The target is a PucR family transcriptional regulator from Bacillaceae, one of a family of bacterial proteins that control gene expression. The sequence below may be only one domain of it. The binder is a nanobody, and both chains are numbered sequentially as shown, not by an antibody scheme.

Target sequence: MRISISGVNDRPSNGYIQAKSAMRVLRGLFSDKKIIFYTDCEVIADISEWLKQNRNIEKITTLLEKNEELCKTLQVYLNSNLNSNEAAGLLNIHRNTLNYRLEKIQKITGKDPKNILELVELLFILINRIK

Starting binder sequence: QVQLVESGGGLVQPRGSLRLSCAASGFTDDIEIMSWYRQAPGKEREMVSTIILEEDLINYSDSVKGRFTISRDNAKNTVYLHMNSLKPEDTAVYYCNADTKYERPWGQGTQVTVSS

None of these binders has been made or assayed: the structures and the effects on binding are all computed.

The starting design sits across two helical parts of the target, one around K59 and L63, the other running from Y100 to I108 and on into the loop at G110. Target K107 is the hub. Binder I33, Y37, M47 and T50 lie against it, N97 hydrogen-bonds to it, and D99 forms a salt bridge with it. The side chains of T50 and N59 also hydrogen-bond to its backbone. In CDR2, binder I52 touches target I108, while E55 and L57 reach K59 and L63. In CDR3, binder R104 rests against target Y100. Each variant below alters the running best, which at first is this starting design.

## Variant 1: N97->R

Binder N97 sits in CDR3 and hydrogen-bonds to target K107. This change swaps its small, neutral amide for a long, positively charged side chain.

The change is predicted to be very harmful, and the starting design remains the running best. The model gives no reliable placement for R97. A likely reason is that a bulky positive group is a poor neighbor for K107, which is itself positive.

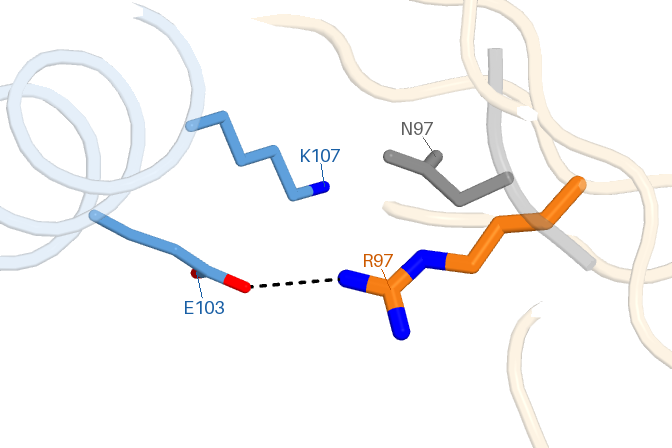
Binder N97->R, with target E103 and K107; the old side chain is gray, the new one orange and the target blue. Throughout, dashed lines are the polar contacts of just the one model drawn; the text counts only contacts that most of the models share.

## Variant 2: E55->Y

Binder E55, in CDR2, lies against target L63, and its backbone hydrogen-bonds to target K59. The change replaces an acid with a large aromatic residue that still carries a polar hydroxyl.

The calculation rates this change as neutral, so the running best is kept. Y55 still covers L63 and gains a hydrogen bond to target K66, and the neighboring binder E54 now forms a salt bridge with K66. The backbone bond to K59 is no longer seen, and its loss may offset the new contacts.

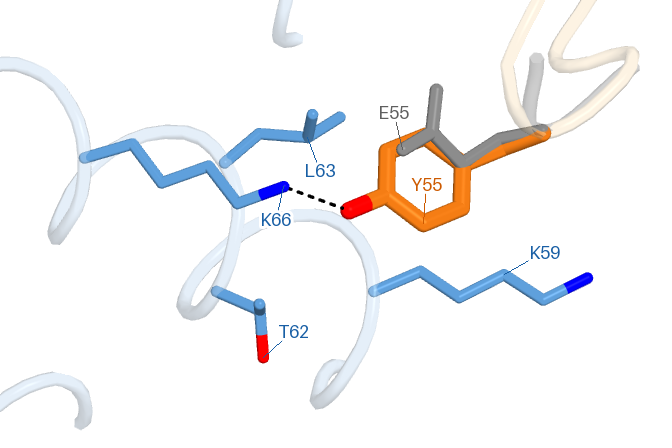
Binder E55->Y beside target K59, T62, L63 and K66.

## Variant 3: I52->P

Binder I52 is a CDR2 residue whose greasy side chain rests against target I108. Proline is also nonpolar, but its ring restricts the backbone.

The change is predicted to impair binding, and the running best is unchanged. P52 has no dependable position in the model, so the contacts say little about why. The stiffness of proline may suit this loop badly.

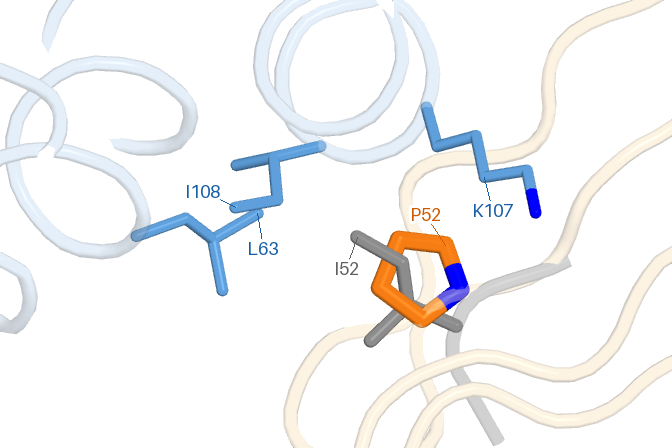
Binder I52->P, with target L63, K107 and I108.

## Variant 4: I33->K with N59->L

Two changes come together here. Binder I33, in CDR1, lies against target K107. Binder N59, in CDR2, hydrogen-bonds through its side chain to the backbone of K107 and touches target G110.

Predicted affinity falls steeply, and neither change is carried forward. Neither new side chain is placed with confidence. K33 would bring positive charge towards K107, and L59 cannot make the side-chain hydrogen bond that N59 makes; either could contribute, but the pair does not show which matters more.

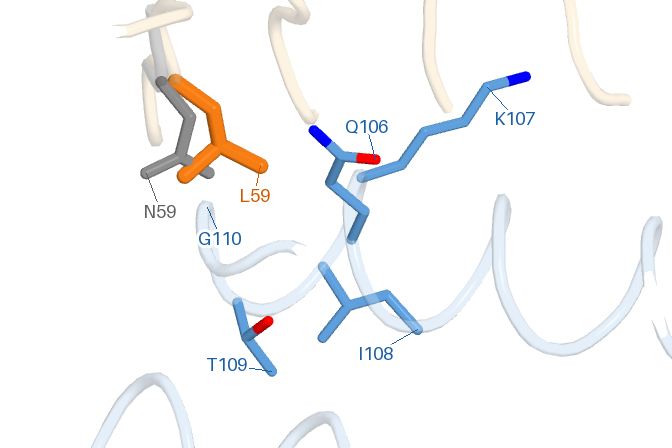
Binder N59->L, laid onto the earlier design's pose, near target Q106, K107, I108, T109 and G110.

## Variant 5: D99->N

Binder D99, in CDR3, forms a salt bridge with target K107. Asparagine is nearly the same size and still polar, but has no charge.

The calculation strongly disfavors this change, and D99 stays in the running best. The model cannot settle on a position for N99. Because size hardly changes, the lost negative charge opposite K107 is the likeliest cause.

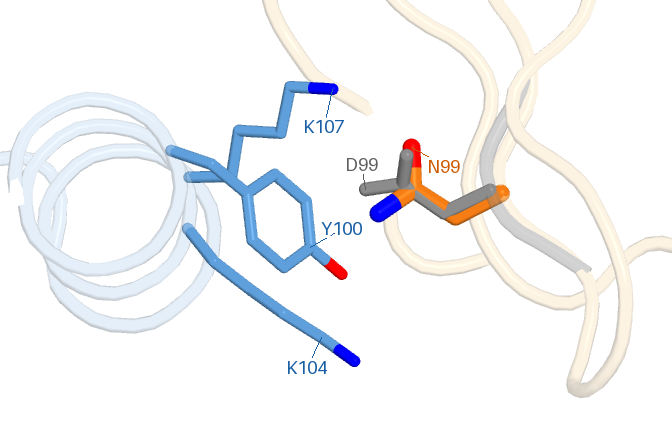
Binder D99->N, laid onto the earlier design's pose, with target Y100, K104 and K107.

## Variant 6: T50->K

Binder T50, in CDR2, rests against target K107, and its side chain hydrogen-bonds to that residue's backbone. Lysine is much longer and positively charged.

This is predicted to be severely harmful to binding, so T50 is retained. K50 is not modelled in a trustworthy position. The likely trouble is a long, positive side chain in a spot where a small one sits close to K107.

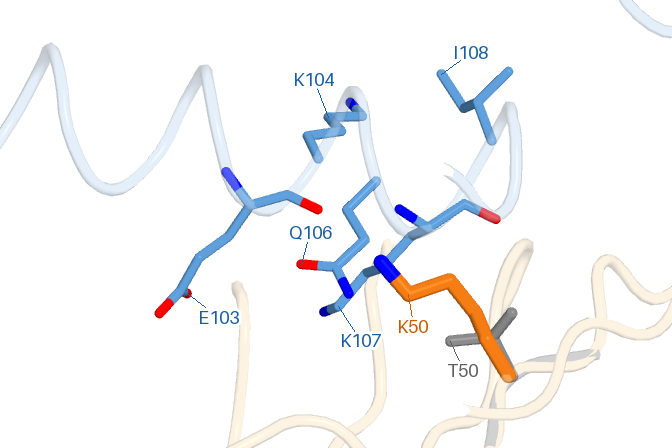
Binder T50->K, laid onto the earlier design's pose, among target E103, K104, Q106, K107 and I108.

## Variant 7: I52->T with L53->F

These two changes sit side by side in CDR2. Binder I52 touches target I108, while binder L53 makes no lasting contact with the target. The first change brings in a smaller, more polar residue, the second an aromatic one.

Predicted affinity rises sharply, and the pair becomes the new running best. T52 now lies against target L63 instead of I108, while F53 still has no lasting contact. Nearby, binder Y37 gains a hydrogen bond to target K107, and E54 reaches L63 and K66; the backbone bond from E55 to K59 disappears. The gain may reflect this rearrangement around CDR2, but the two changes cannot be credited separately.

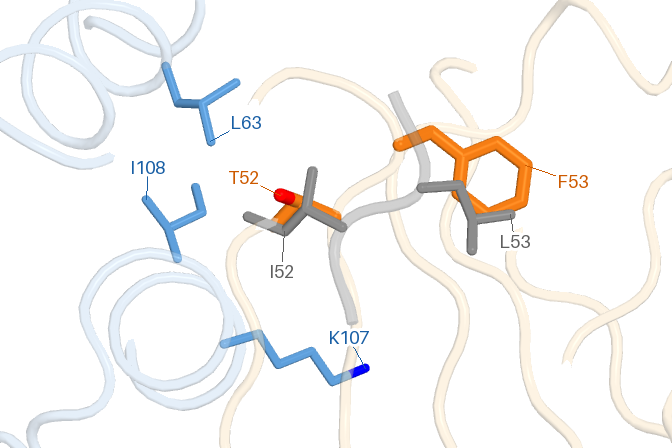
Binder I52->T and L53->F, with target L63, K107 and I108.

## Variant 8: I33->W with N97->E

In the running best, binder I33 lies against target K104 and K107, and binder N97 hydrogen-bonds to K107. One change installs a large aromatic ring, the other a longer, negatively charged side chain.

The pair is predicted to impair binding badly, and the running best stands. Neither W33 nor E97 has a clear modelled position. E97 has the right charge to face K107, so charge alone does not explain the result; crowding is possible, since both new residues are larger.

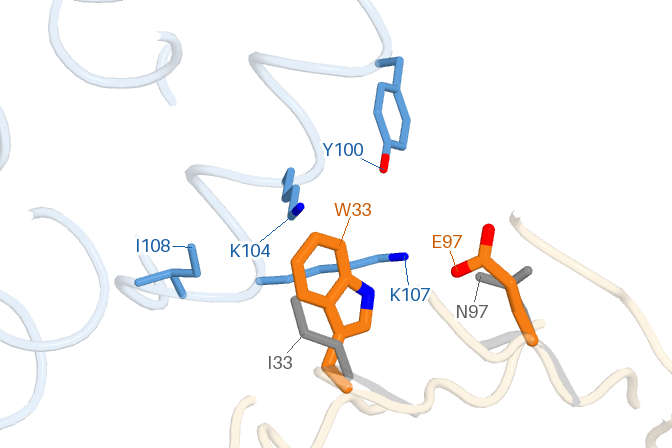
Binder I33->W and N97->E, laid onto the earlier design's pose, near target Y100, K104, K107 and I108.

## Variant 9: R104->N

Binder R104, in CDR3, lies against target Y100 and forms a salt bridge with target E103, although its positive charge is also close to K107. Asparagine is shorter and neutral.

The calculation disfavors the change, and R104 is kept. N104 still touches Y100, but the salt bridge is gone, which probably accounts for at least part of the loss. Contacts from binder E54 to L63 and K66, and from L57 to L63, also disappear.

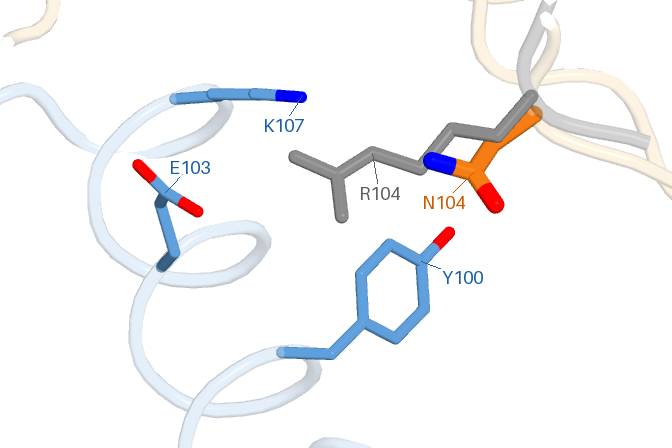
Binder R104->N, with target Y100, E103 and K107.

## Variant 10: R104->E

The same binder residue, with its contacts to target Y100 and E103, now has its charge reversed.

Predicted affinity drops a long way, and the running best does not move. E104 rests against Y100 and hydrogen-bonds to it, yet this does not compensate. The likely reason is that a negative residue replaces the salt bridge to E103 with repulsion. Binder Y37 also loses its hydrogen bond to K107, and E54 its contacts with L63 and K66.

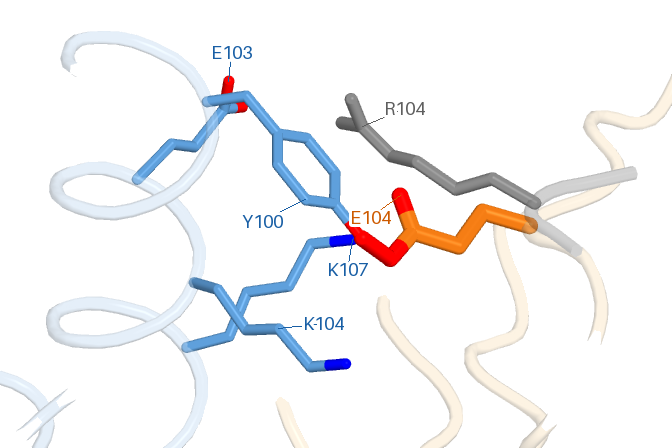
Binder R104->E, with target Y100, E103, K104 and K107.

## Variant 11: S35->P

Binder S35, in CDR1, makes only a marginal contact with target K107. Proline removes its hydroxyl and restricts the backbone.

The change is predicted to be very harmful and is dropped. P35 actually lies more fully against K107, while binder L57 loses its contact with target K59. These contacts do not explain so large a fall; strain within the nanobody itself is one possibility.

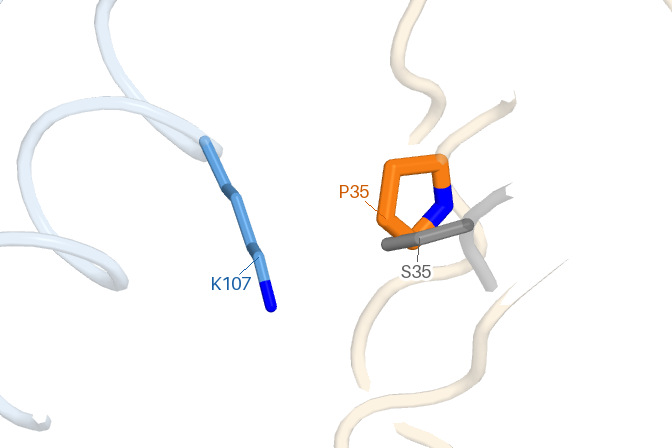
Binder S35->P beside target K107.

## Variant 12: T52->F with L57->D

Both changes are in CDR2. Binder T52 rests against target L63, and binder L57 covers target K59, I60 and L63. The first change adds a large ring, the second swaps a greasy side chain for a charged one.

Together they are strongly disfavored by the calculation, and the running best keeps T52 and L57. The model is unsure where either new residue goes. D57 would put a charge against the nonpolar I60 and L63, a plausible cause, but F52 may share the blame.

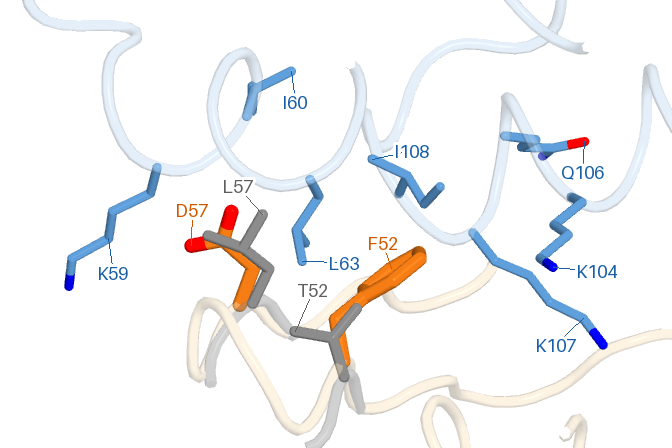
Binder T52->F and L57->D, laid onto the earlier design's pose, around target K59, I60, L63, K104, Q106, K107 and I108.

## Variant 13: E55->Y

This change returns, now alongside T52 and F53. In the running best, binder E55 lies against target K59 and L63, with no backbone bond to K59.

It is predicted to be helpful, and Y55 joins the running best. The new side chain covers K59, T62 and L63, while binder E54 no longer lies against K66. The broad aromatic ring probably makes fuller use of this patch than the smaller acid does.

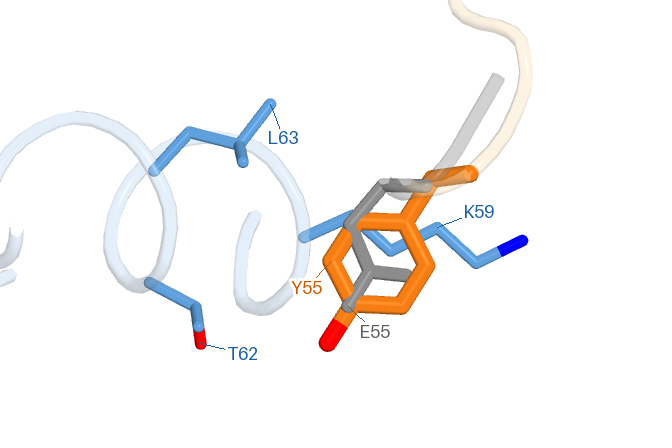
Binder E55->Y, with target K59, T62 and L63.

## Variant 14: E54->Y

Binder E54, next to the new Y55, rests against target L63 and forms a salt bridge with target K66. This change puts a second tyrosine in the loop.

Predicted affinity falls, and E54 remains. Y54 does lie against both L63 and K66, but without a negative charge it cannot keep the salt bridge, which is the probable reason.

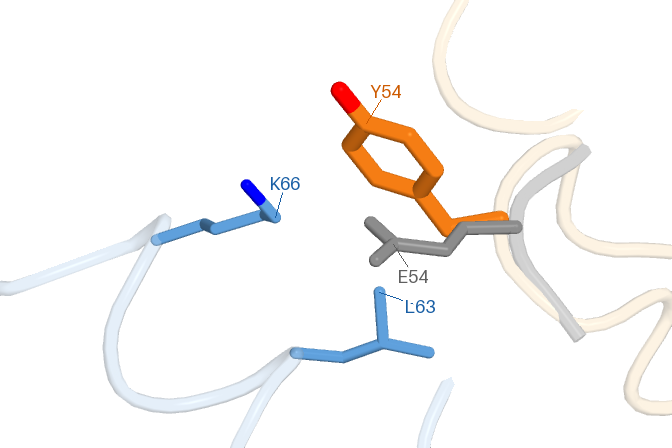
Binder E54->Y, with target L63 and K66.

## Variant 15: S35->L with R104->K

Binder S35 has its slight contact with target K107; binder R104 lies against target Y100 and pairs with E103. The changes add a bulky greasy residue at one position and keep the positive charge at the other.

The pair is predicted to be highly detrimental, and the running best is untouched. Neither L35 nor K104 is confidently placed. Since K104 keeps the charge, the bulk of L35 is a reasonable suspect, but nothing here separates the two.

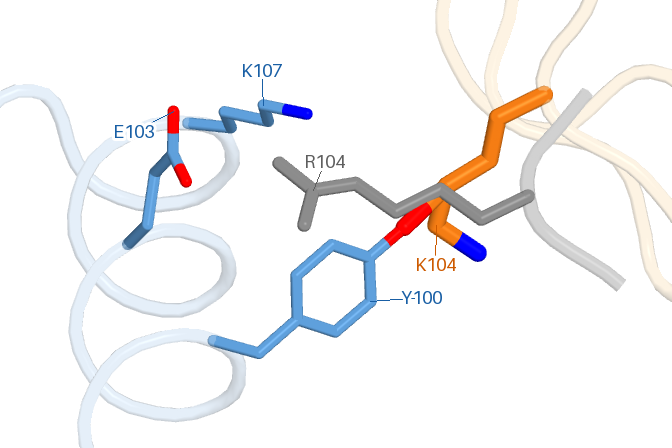
Binder R104->K, with target Y100, E103 and K107.

## Variant 16: Y55->D with R104->N

Binder Y55 covers target K59, T62 and L63, and binder R104 holds its contacts with target Y100 and E103. Both side chains become smaller, and position 55 turns acidic again.

Binding is predicted to suffer heavily, and both original residues stay. D55 touches K59 and L63 and regains a backbone hydrogen bond to K59, but loses T62; N104 keeps only Y100. Losing the ring and the salt bridge together may explain the fall, though the shares are unknown.

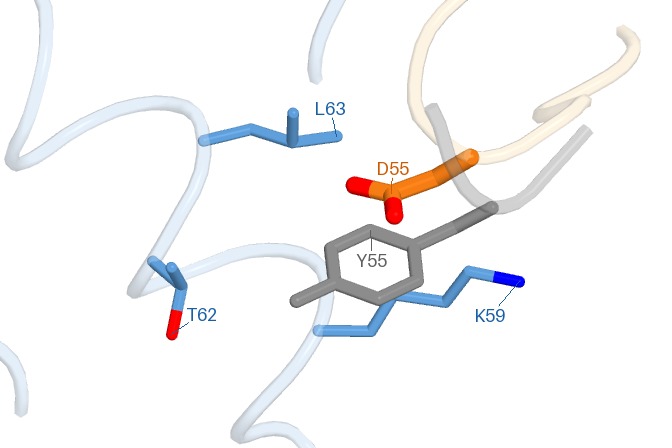
Binder Y55->D, with target K59, T62 and L63.

## Variant 17: E32->D

Binder E32, in CDR1, forms a salt bridge with target K104. Aspartate carries the same charge on a shorter side chain.

The change is predicted to be harmless, but it offers no gain, so E32 stays. D32 makes the same salt bridge, which fits the idea that charge matters more than length here.

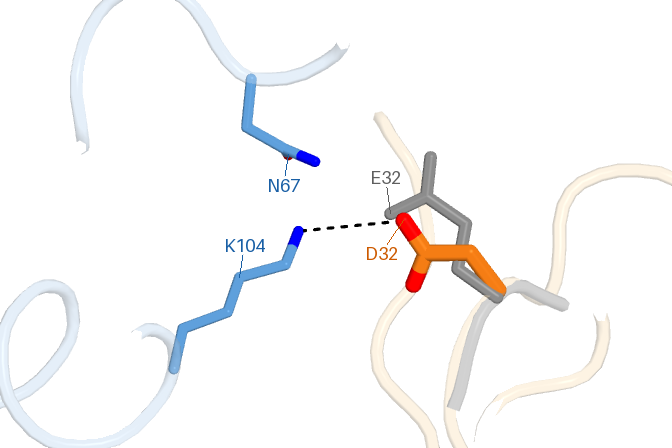
Binder E32->D, with target N67 and K104.

## Variant 18: N59->A with N97->Y

Binder N59 hydrogen-bonds through its side chain to the backbone of target K107 and touches G110; binder N97 hydrogen-bonds to K107 from CDR3. One change trims the side chain, the other enlarges it.

The calculation comes down hard against the pair, and the running best keeps both asparagines. The model commits to no position for A59 or Y97. A59 cannot make the side-chain hydrogen bond, a likely contributor, but Y97 may matter as much.

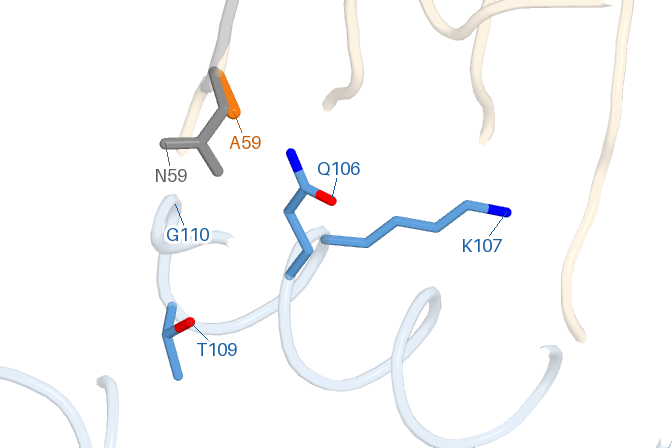
Binder N59->A, laid onto the earlier design's pose, with target Q106, K107, T109 and G110.

## The best design and what this target wants

The overall best is the running best from variant 13, which carries I52->T, L53->F and E55->Y. Its predicted affinity is far above that of the starting design, and its modelled interface is moderately confident.

Final binder sequence: QVQLVESGGGLVQPRGSLRLSCAASGFTDDIEIMSWYRQAPGKEREMVSTITFEYDLINYSDSVKGRFTISRDNAKNTVYLHMNSLKPEDTAVYYCNADTKYERPWGQGTQVTVSS

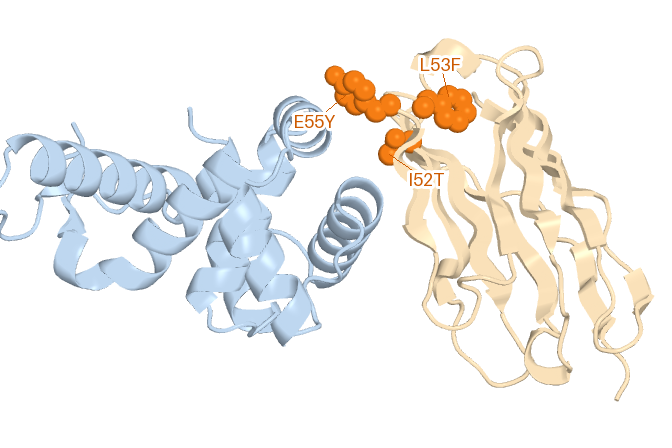
The whole final complex, with the target pale blue, the binder pale orange and the changed side chains as orange spheres.

This target offers a largely basic surface with greasy patches, and the predictions favor a binder that matches both. Around target K107, they favor an acid at binder position 99 and a small T at 50. N97 and N59 look best left alone: R97 fails by itself, while the other replacements at these two positions were tried only in pairs. I33 also looks worth keeping, on the same paired evidence.

Acids suit the other lysines: E54 for K66, and either E or D at 32 for K104. The exception is target E103, which favors R at binder position 104. Neutral N is worse there and acidic E much worse, while K remains unresolved.

Over target K59, T62 and L63, the predictions favor Y55, though its benefit appears only once T52 and F53 are present. L57 probably belongs to the same greasy contact. The T52 and F53 pair is strongly favored, but its credit cannot be divided.

What to avoid is extra positive charge facing K107, loss of the charges that pair with K107, K66 or E103, and proline at 35 or 52. Touching the target more is not enough: P35, E104 and Y54 all gain or keep contacts and are still predicted to bind less well.